Q: What is the target?

A: It is a SnoaL-like domain-containing protein from Actinomycetes. The site lies across its beta strands and adjoining loops, where nonpolar side chains mix with polar and charged ones.

Q: Here is the target sequence: MTQASHKPDETAVSAALFAEIQQFYGRHMRAMDECRVEDWTGDFMHDAVFATNARPEPQHGRAEIAQNAEAAARQLQEKGILRRHCVTTLELQQATGLTLLAKTYALITKTVVGARSELEFVCTCEDVLVQHEGRWFIRHRQVYRDDLPKV

And here is the starting design, a 65-residue minibinder: DDDDDDDDDDDRIRDLAARAIWNYLRYQRYREYAAQGLLSPRGYRKMARYARSYRYYAALLRRLQ

Folding the sequences together gives this model.
Amino acid sequence: MTQASHKPDETAVSAALFAEIQQFYGRHMRAMDECRVEDWTGDFMHDAVFATNARPEPQHGRAEIAQNAEAAARQLQEKGILRRHCVTTLELQQATGLTLLAKTYALITKTVVGARSELEFVCTCEDVLVQHEGRWFIRHRQVYRDDLPKV
Amino acid sequence: DDDDDDDDDDDRIRDLAARAIWNYLRYQRYREYAAQGLLSPRGYRKMARYARSYRYYAALLRRLQ
Repeated sequence: MTQASHKPDETAVSAALFAEIQQFYGRHMRAMDECRVEDWTGDFMHDAVFATNARPEPQHGRAEIAQNAEAAARQLQEKGILRRHCVTTLELQQATGLTLLAKTYALITKTVVGARSELEFVCTCEDVLVQHEGRWFIRHRQVYRDDLPKV
Repeated sequence: DDDDDDDDDDDRIRDLAARAIWNYLRYQRYREYAAQGLLSPRGYRKMARYARSYRYYAALLRRLQ
């Protein structure tokens, strides 16, 4: 006889789902690192919210998120800066059958050709992911840069 | 036709769930900051707003189920 089905921590995420989300983040962050902004932006819902303690206000909607990402990518390219978003320490919790909470660390490196690679930022990231037509999308993203005040 | 209604309900459930979870996470984060003595009076007002918004979206979600 099974108990009542309200043990979210024990049944929240299968190994297959965990691997699927790992693959999602790999593709997602590689797109950003390779300055493929349209691919990266396509992982956000049309009405997504992207907040960070590095900005005074959240970004609302895929269009605003894309505009800011394009501007940031252009500045990195102009300065000859190569970034890598090394996303790690994935923790998943299932909220509904189509909605996940994903918590990660992001180790962001900076390299300029001819100089030493360095750890530029360490961040925590909290994403609400939704599944739509068999694909995962970011509905909300909150990033906290550890080097800035969090509130 | 009738099939369109099911798609709209699924989209609304996903939207409400995402909004509820977001506000819950923001509330929990601010609670942690409060425990560390890091919240201004404005921070406490934001924390209360996140709690209210969570309860609002959670209640709407329950009515659809």

How do they meet?

A: The binder's first helix lies on those strands, with its I21 against target A95, T99 and V128, and its W22 against target H140, R141 and Q142. All structures and outcomes here are computed by a structural model, so they are plausible but unconfirmed by measurement.

Q: What does the first trial, R29->G/Y30->L/Y33->M/L38->P in the binder, do to the strength of the complex?

A: It is predicted to weaken it. Originally, R29 forms a salt bridge with target E126 and leans on target Y144, while Y30 and Y33 meet the target's K150 and V151 loop. The variant cannot be placed reliably, so its contacts are unknown. Glycine removes the charged side chain and may loosen the helix, but no single mutation can be blamed.

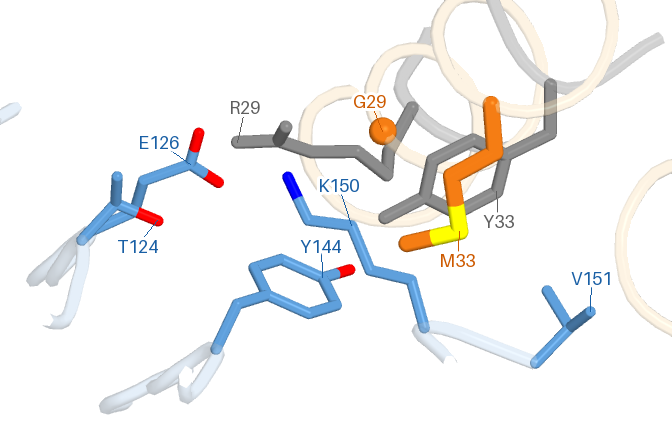
Y33->M/R29->G is shown near target E126, Y144, K150 and V151, with old side chains gray, new ones orange and target residues blue. Each close-up shows one of several predicted models, with close polar atoms joined by dashes; the text counts only contacts that most of the models share.

Q: What happens to binding if we go with R26->H?

A: Nothing much, by prediction. Arginine hydrogen-bonds to target Q142 and Y144, while histidine keeps the bond to Q142 and rests against it. The bond to Y144 therefore looks dispensable. The starting design stays.

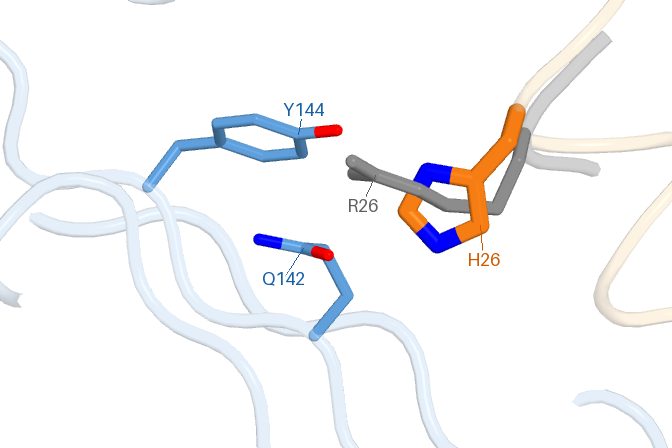
R26->H is shown beside target Q142 and Y144.

Q: Before I put D11->Q/Y33->I on the order sheet, does it hurt binding?

A: No, it is expected to be essentially neutral. Either residue at binder position 11 only grazes target H132, and isoleucine covers target K150 and V151 as tyrosine does, suggesting that the ring is unnecessary. Binder I21 loses touch with target T99. Neither mutation is kept.

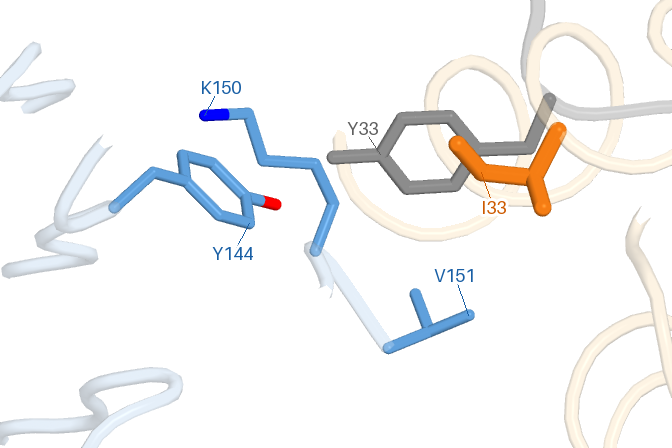
Y33->I is shown with target Y144, K150 and V151.

Q: For A17->S/A18->L, which way does binding move?

A: Downward: predicted binding deteriorates. Both alanines face the target, A17 near its T96 and T99, and A18 against its R139. No dependable arrangement emerges for the variant. Leucine may crowd a close approach, or serine may weaken the helix, but these are guesses.

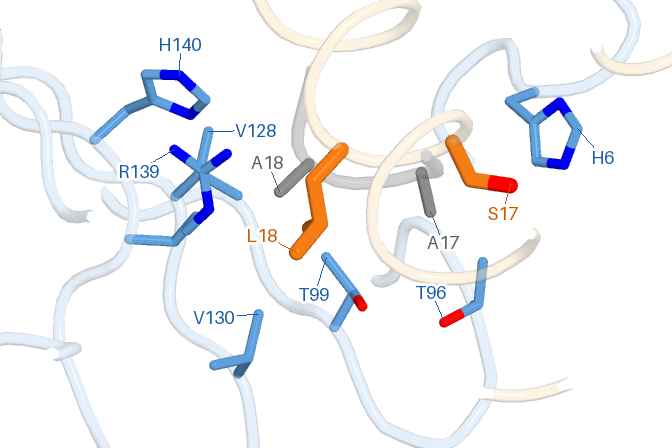
A17->S/A18->L is shown among target T96, T99, V128, V130, R139 and H140.

Q: What does R19->H do to the strength of the complex?

A: Nothing notable in the model. Binder R19 sits near target R139, positive against positive. Histidine replaces that pairing with a hydrogen bond to R139, while binder R14 gains contact with target V130 and binder Y24 with target K7. These changes look favorable, so the contacts don't explain the flat result. The starting design remains the best design so far.

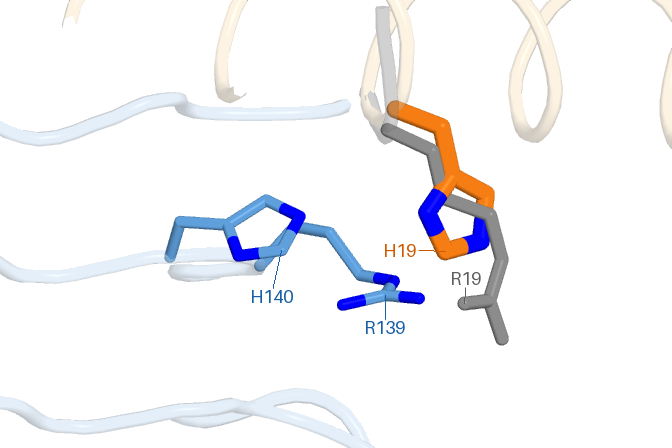
R19->H is shown next to target R139 and H140.

Q: And if we go with R19->N?

A: Predicted binding improves greatly, making this the best design so far. Asparagine removes the repulsion and hydrogen-bonds to target H140. Binder R14 gains a backbone hydrogen bond to target T99 and contact with V130, and binder D15 is no longer close to the like-charged target D47, though some packing on target T99 and Y144 goes. Since histidine also relieves the repulsion, the benefit probably depends on how the short amide fits and lets the helix settle.

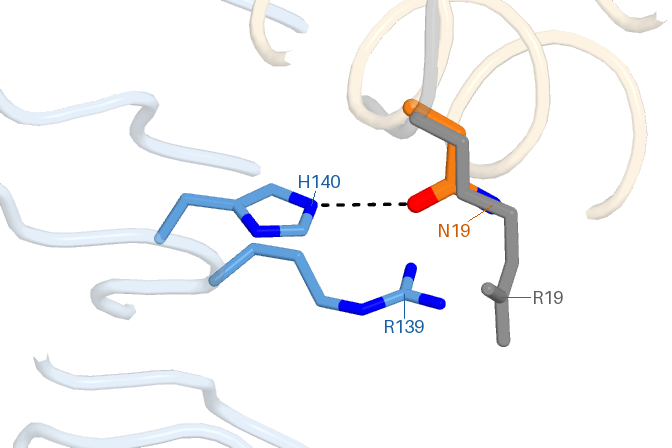
R19->N is shown next to target R139 and H140.

Q: Before I order D11->E/A59->R on top of that, does it hurt binding?

A: No, it is computed to be about neutral, and it is not carried forward. E11 merely brushes target L98 and H132, where D11 brushes H132. Position 59, on the binder's second helix, makes no lasting target contact with either side chain.

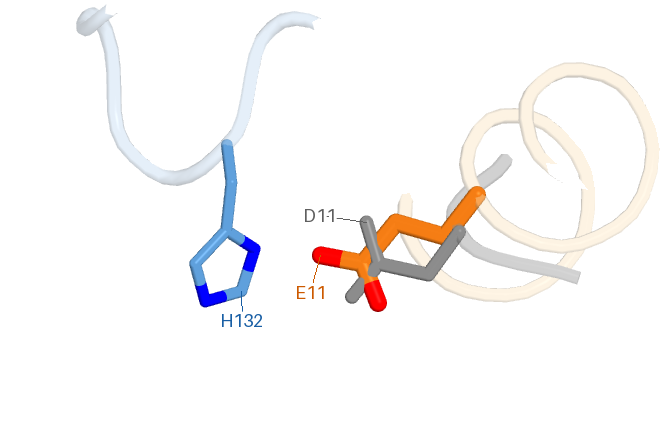
D11->E is shown near target H132.

Q: For D11->E/L38->R, what is the direction of any change?

A: Upward: modelled binding improves, and both mutations join the best design so far. E11 still only skims target H132, and binder loop position 38 loses its faint contact with target V151. Elsewhere, binder W22 gains target V49, and binder R29 hydrogen-bonds to and lies against target Y144. Binder R26 gives up its bond to that tyrosine, and binder I21 leaves target A95. The benefit may be indirect. The previous trial points toward L38->R, but neither mutation is tested alone.

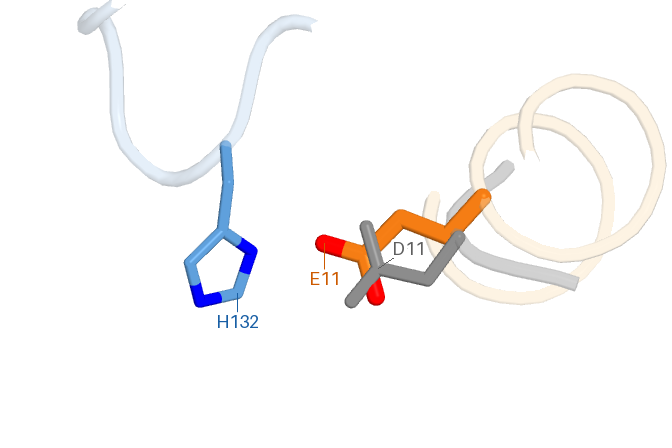
D11->E is shown with target H132.

Q: What does R14->A do to the strength of the complex?

A: It weakens it, according to the prediction. Arginine lies across target L98 and V130 and hydrogen-bonds to target H132 and the Q131 backbone. Alanine keeps only the L98 contact and the bond from its own backbone to target T99. Binder R29 also loses its salt bridge to target E126. New contacts from binder E11 and D15 around target H132 apparently cannot replace arginine's reach.

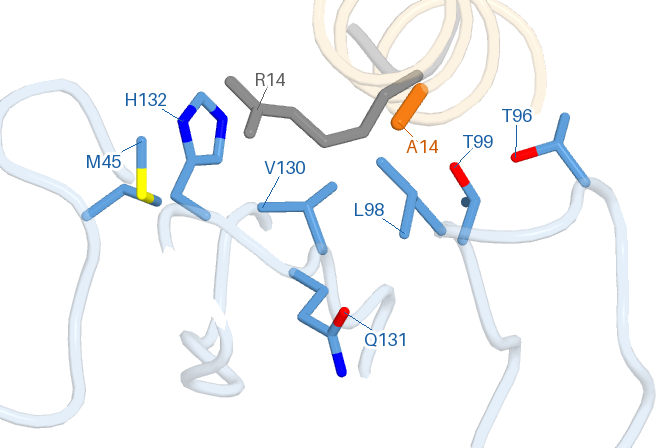
R14->A is shown with target L98, T99, V130, Q131 and H132.

Q: What happens if we go with L25->F?

A: Binding is predicted to get weaker. Both side chains rest on target L101, but with phenylalanine, binder W22 loses target V49. The rigid ring, about a helical turn from the tryptophan, may disturb its seating.

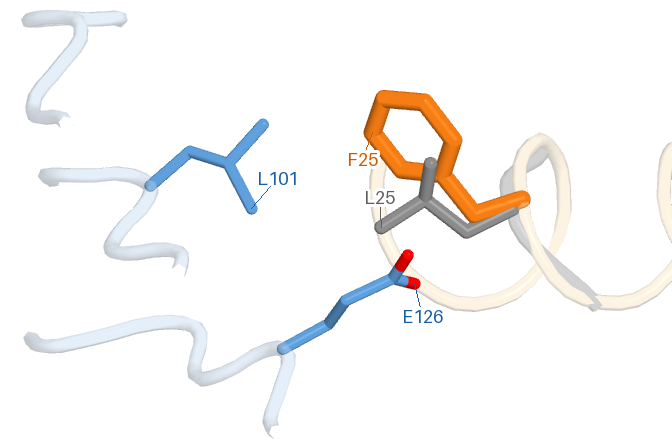
L25->F is shown beside target L101 and E126.

Q: Before R49->A goes on the order sheet, does it hurt binding?

A: No, the predicted effect is essentially neutral. Neither side chain at this second-helix position engages the target consistently, so there is probably little to lose. The best design so far is unchanged.

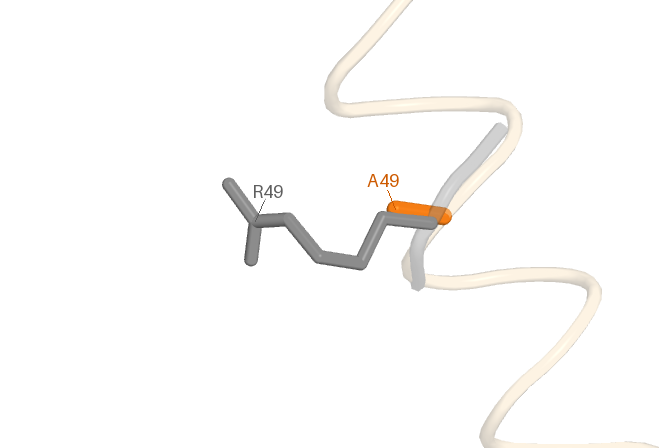
R49->A is shown with no target residue close enough to draw.

Q: For D10->A/R26->Q/Y33->G/R42->K, which way does binding go?

A: Upward in the model, and this becomes the best design so far. A10 stays at the fringe near target L98, Q26 preserves the hydrogen bond to target Q142, and K42 preserves the second helix's salt bridge to target E57. G33 gives up tyrosine's packing against target P149 and V151.

Meanwhile, binder R29 trades its salt bridge to target E126 and hydrogen bond to Y144 for hydrogen bonds to target Q142 and the K150 backbone. Binder L25 moves from target L101 to E126. Smaller neighbors may give R29 room to reach the loop, but the credit belongs to the whole set.

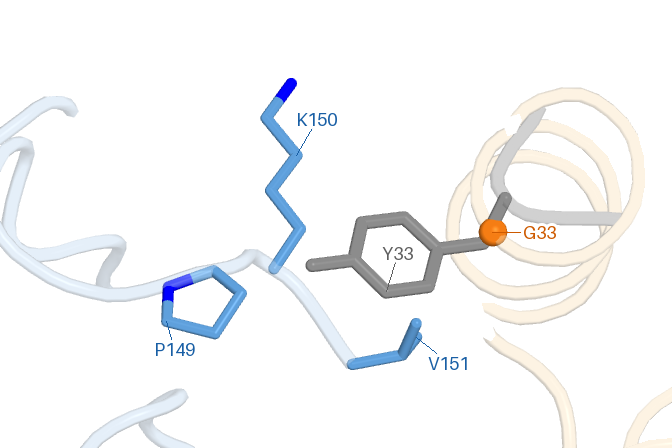
Y33->G is shown near target P149, K150 and V151.

Q: What does R14->V/R29->V do to the strength of the complex?

A: It is expected to weaken it. V14 still touches target L98 and V130, and V29 still touches target Y144 and K150, but the hydrogen bonds from both positions vanish. Binder W22 also loses target V49. Short, branched valine cannot replace arginine's polar tip and suits helices less well, either of which could matter.

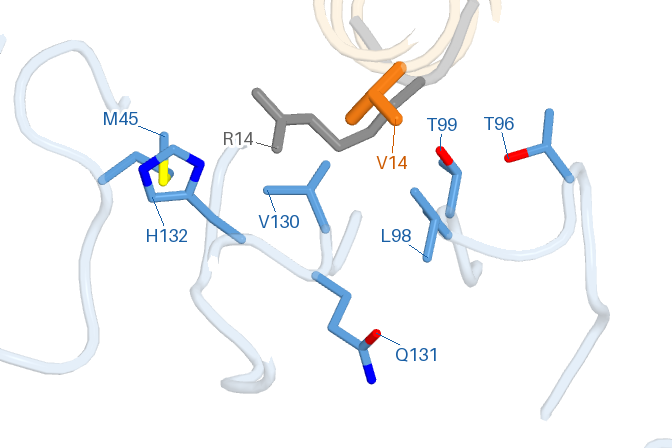
R14->V is shown with target L98, T99, V130 and Q131.

Q: What happens to binding with L25->M?

A: It is predicted to stay roughly unchanged, so leucine remains. Methionine lies against target E126 just as leucine does, although binder I21 loses target L101. A flexible chain may fit where a ring does not, though phenylalanine's result comes from an earlier design.

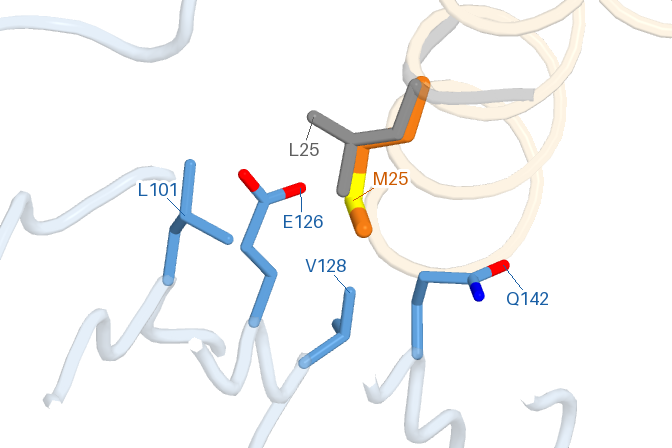
L25->M is shown among target L101, E126, V128 and Q142.

Q: Before I order R14->L/A18->V/W22->S/G33->E, does it hurt binding?

A: Yes, predicted binding suffers badly, and the binder shifts on the target. W22 spans target V49, A51, H140, R141 and Q142, whereas serine reaches only H140. L14 keeps only target V130, and binder N19 loses its bond to target H140. V18 meets target R139, E33 meets target V151, and salt bridges to target R139 and E126 return, without making up the loss. Removing the broad tryptophan ring is a likely cause, though it is not isolated.

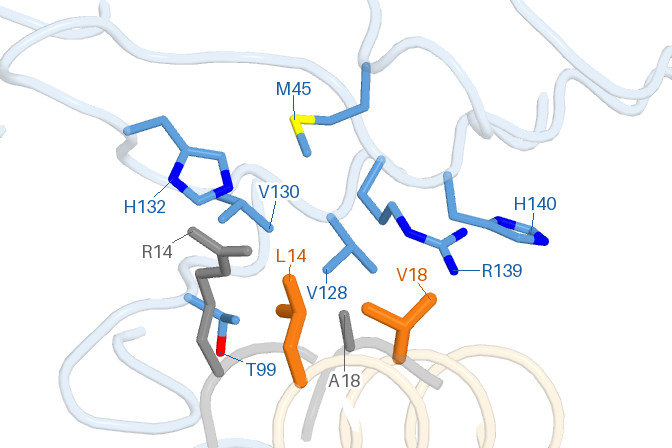
R14->L/A18->V is shown with target T99, V128, V130, H132, R139 and H140.

Q: For R14->A/A17->M, what is the direction of any change?

A: No real change is predicted, and the pair is not kept. A14 again loses target V130 and Q131, but M17 extends over target A95, T96 and T99, where alanine meets only T99. Binder E11 and D15 again pick up target H132, while binder I13, I21 and L25 lose some packing. Since R14->A alone is unfavorable in an earlier design, methionine may be compensating.

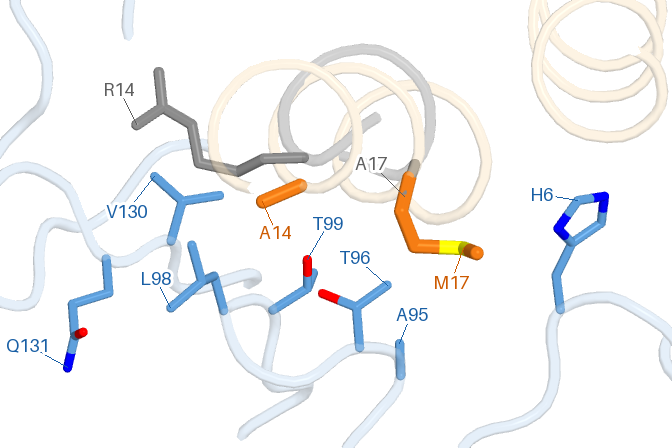
R14->A/A17->M is shown with target A95, T96, L98, T99, V130 and Q131.

Q: Which design is best overall?

A: The one carrying D10->A/D11->E/R19->N/R26->Q/Y33->G/L38->R/R42->K, which is predicted to bind far better than the start, with a confidently modelled interface. Its sequence is: DDDDDDDDDAERIRDLAANAIWNYLQYQRYREGAAQGRLSPKGYRKMARYARSYRYYAALLRRLQ

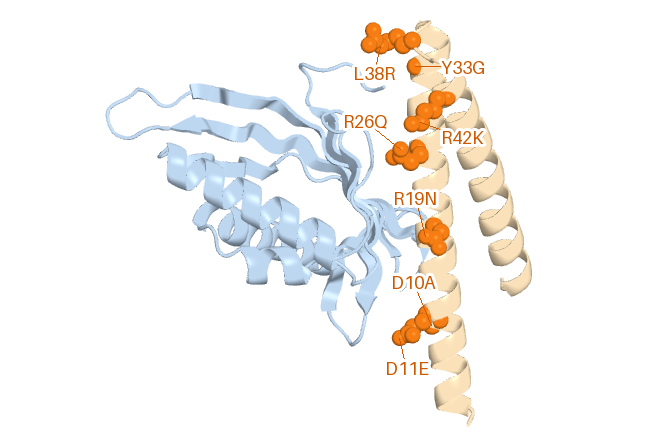
The final complex is shown with the target pale blue, the binder pale orange and side chains that differ from the start as orange spheres.

Q: So what does this target want from a binder?

A: The predictions favor a helix laid across the strands, with a broad aromatic side chain at binder position 22 and aliphatic ones at 21 and 25. The clearest preference is asparagine at binder position 19, a short, neutral hydrogen-bond partner for target R139 and H140. Arginines at binder positions 14 and 29 supply both packing and hydrogen bonds, and position 26 accepts several polar side chains that reach target Q142. Binder E32 pairs with target K150, and binder K42 and K46 with target E57, though no trial isolates their value. Binder positions 11, 33, 49 and 59 appear tolerant.

The predictions disfavor arginine facing target R139, phenylalanine at binder position 25, and shortening binder R14 without added packing nearby. Less certainly, because the mutations come in groups, they also argue against shrinking binder W22 or R29, or enlarging binder A18.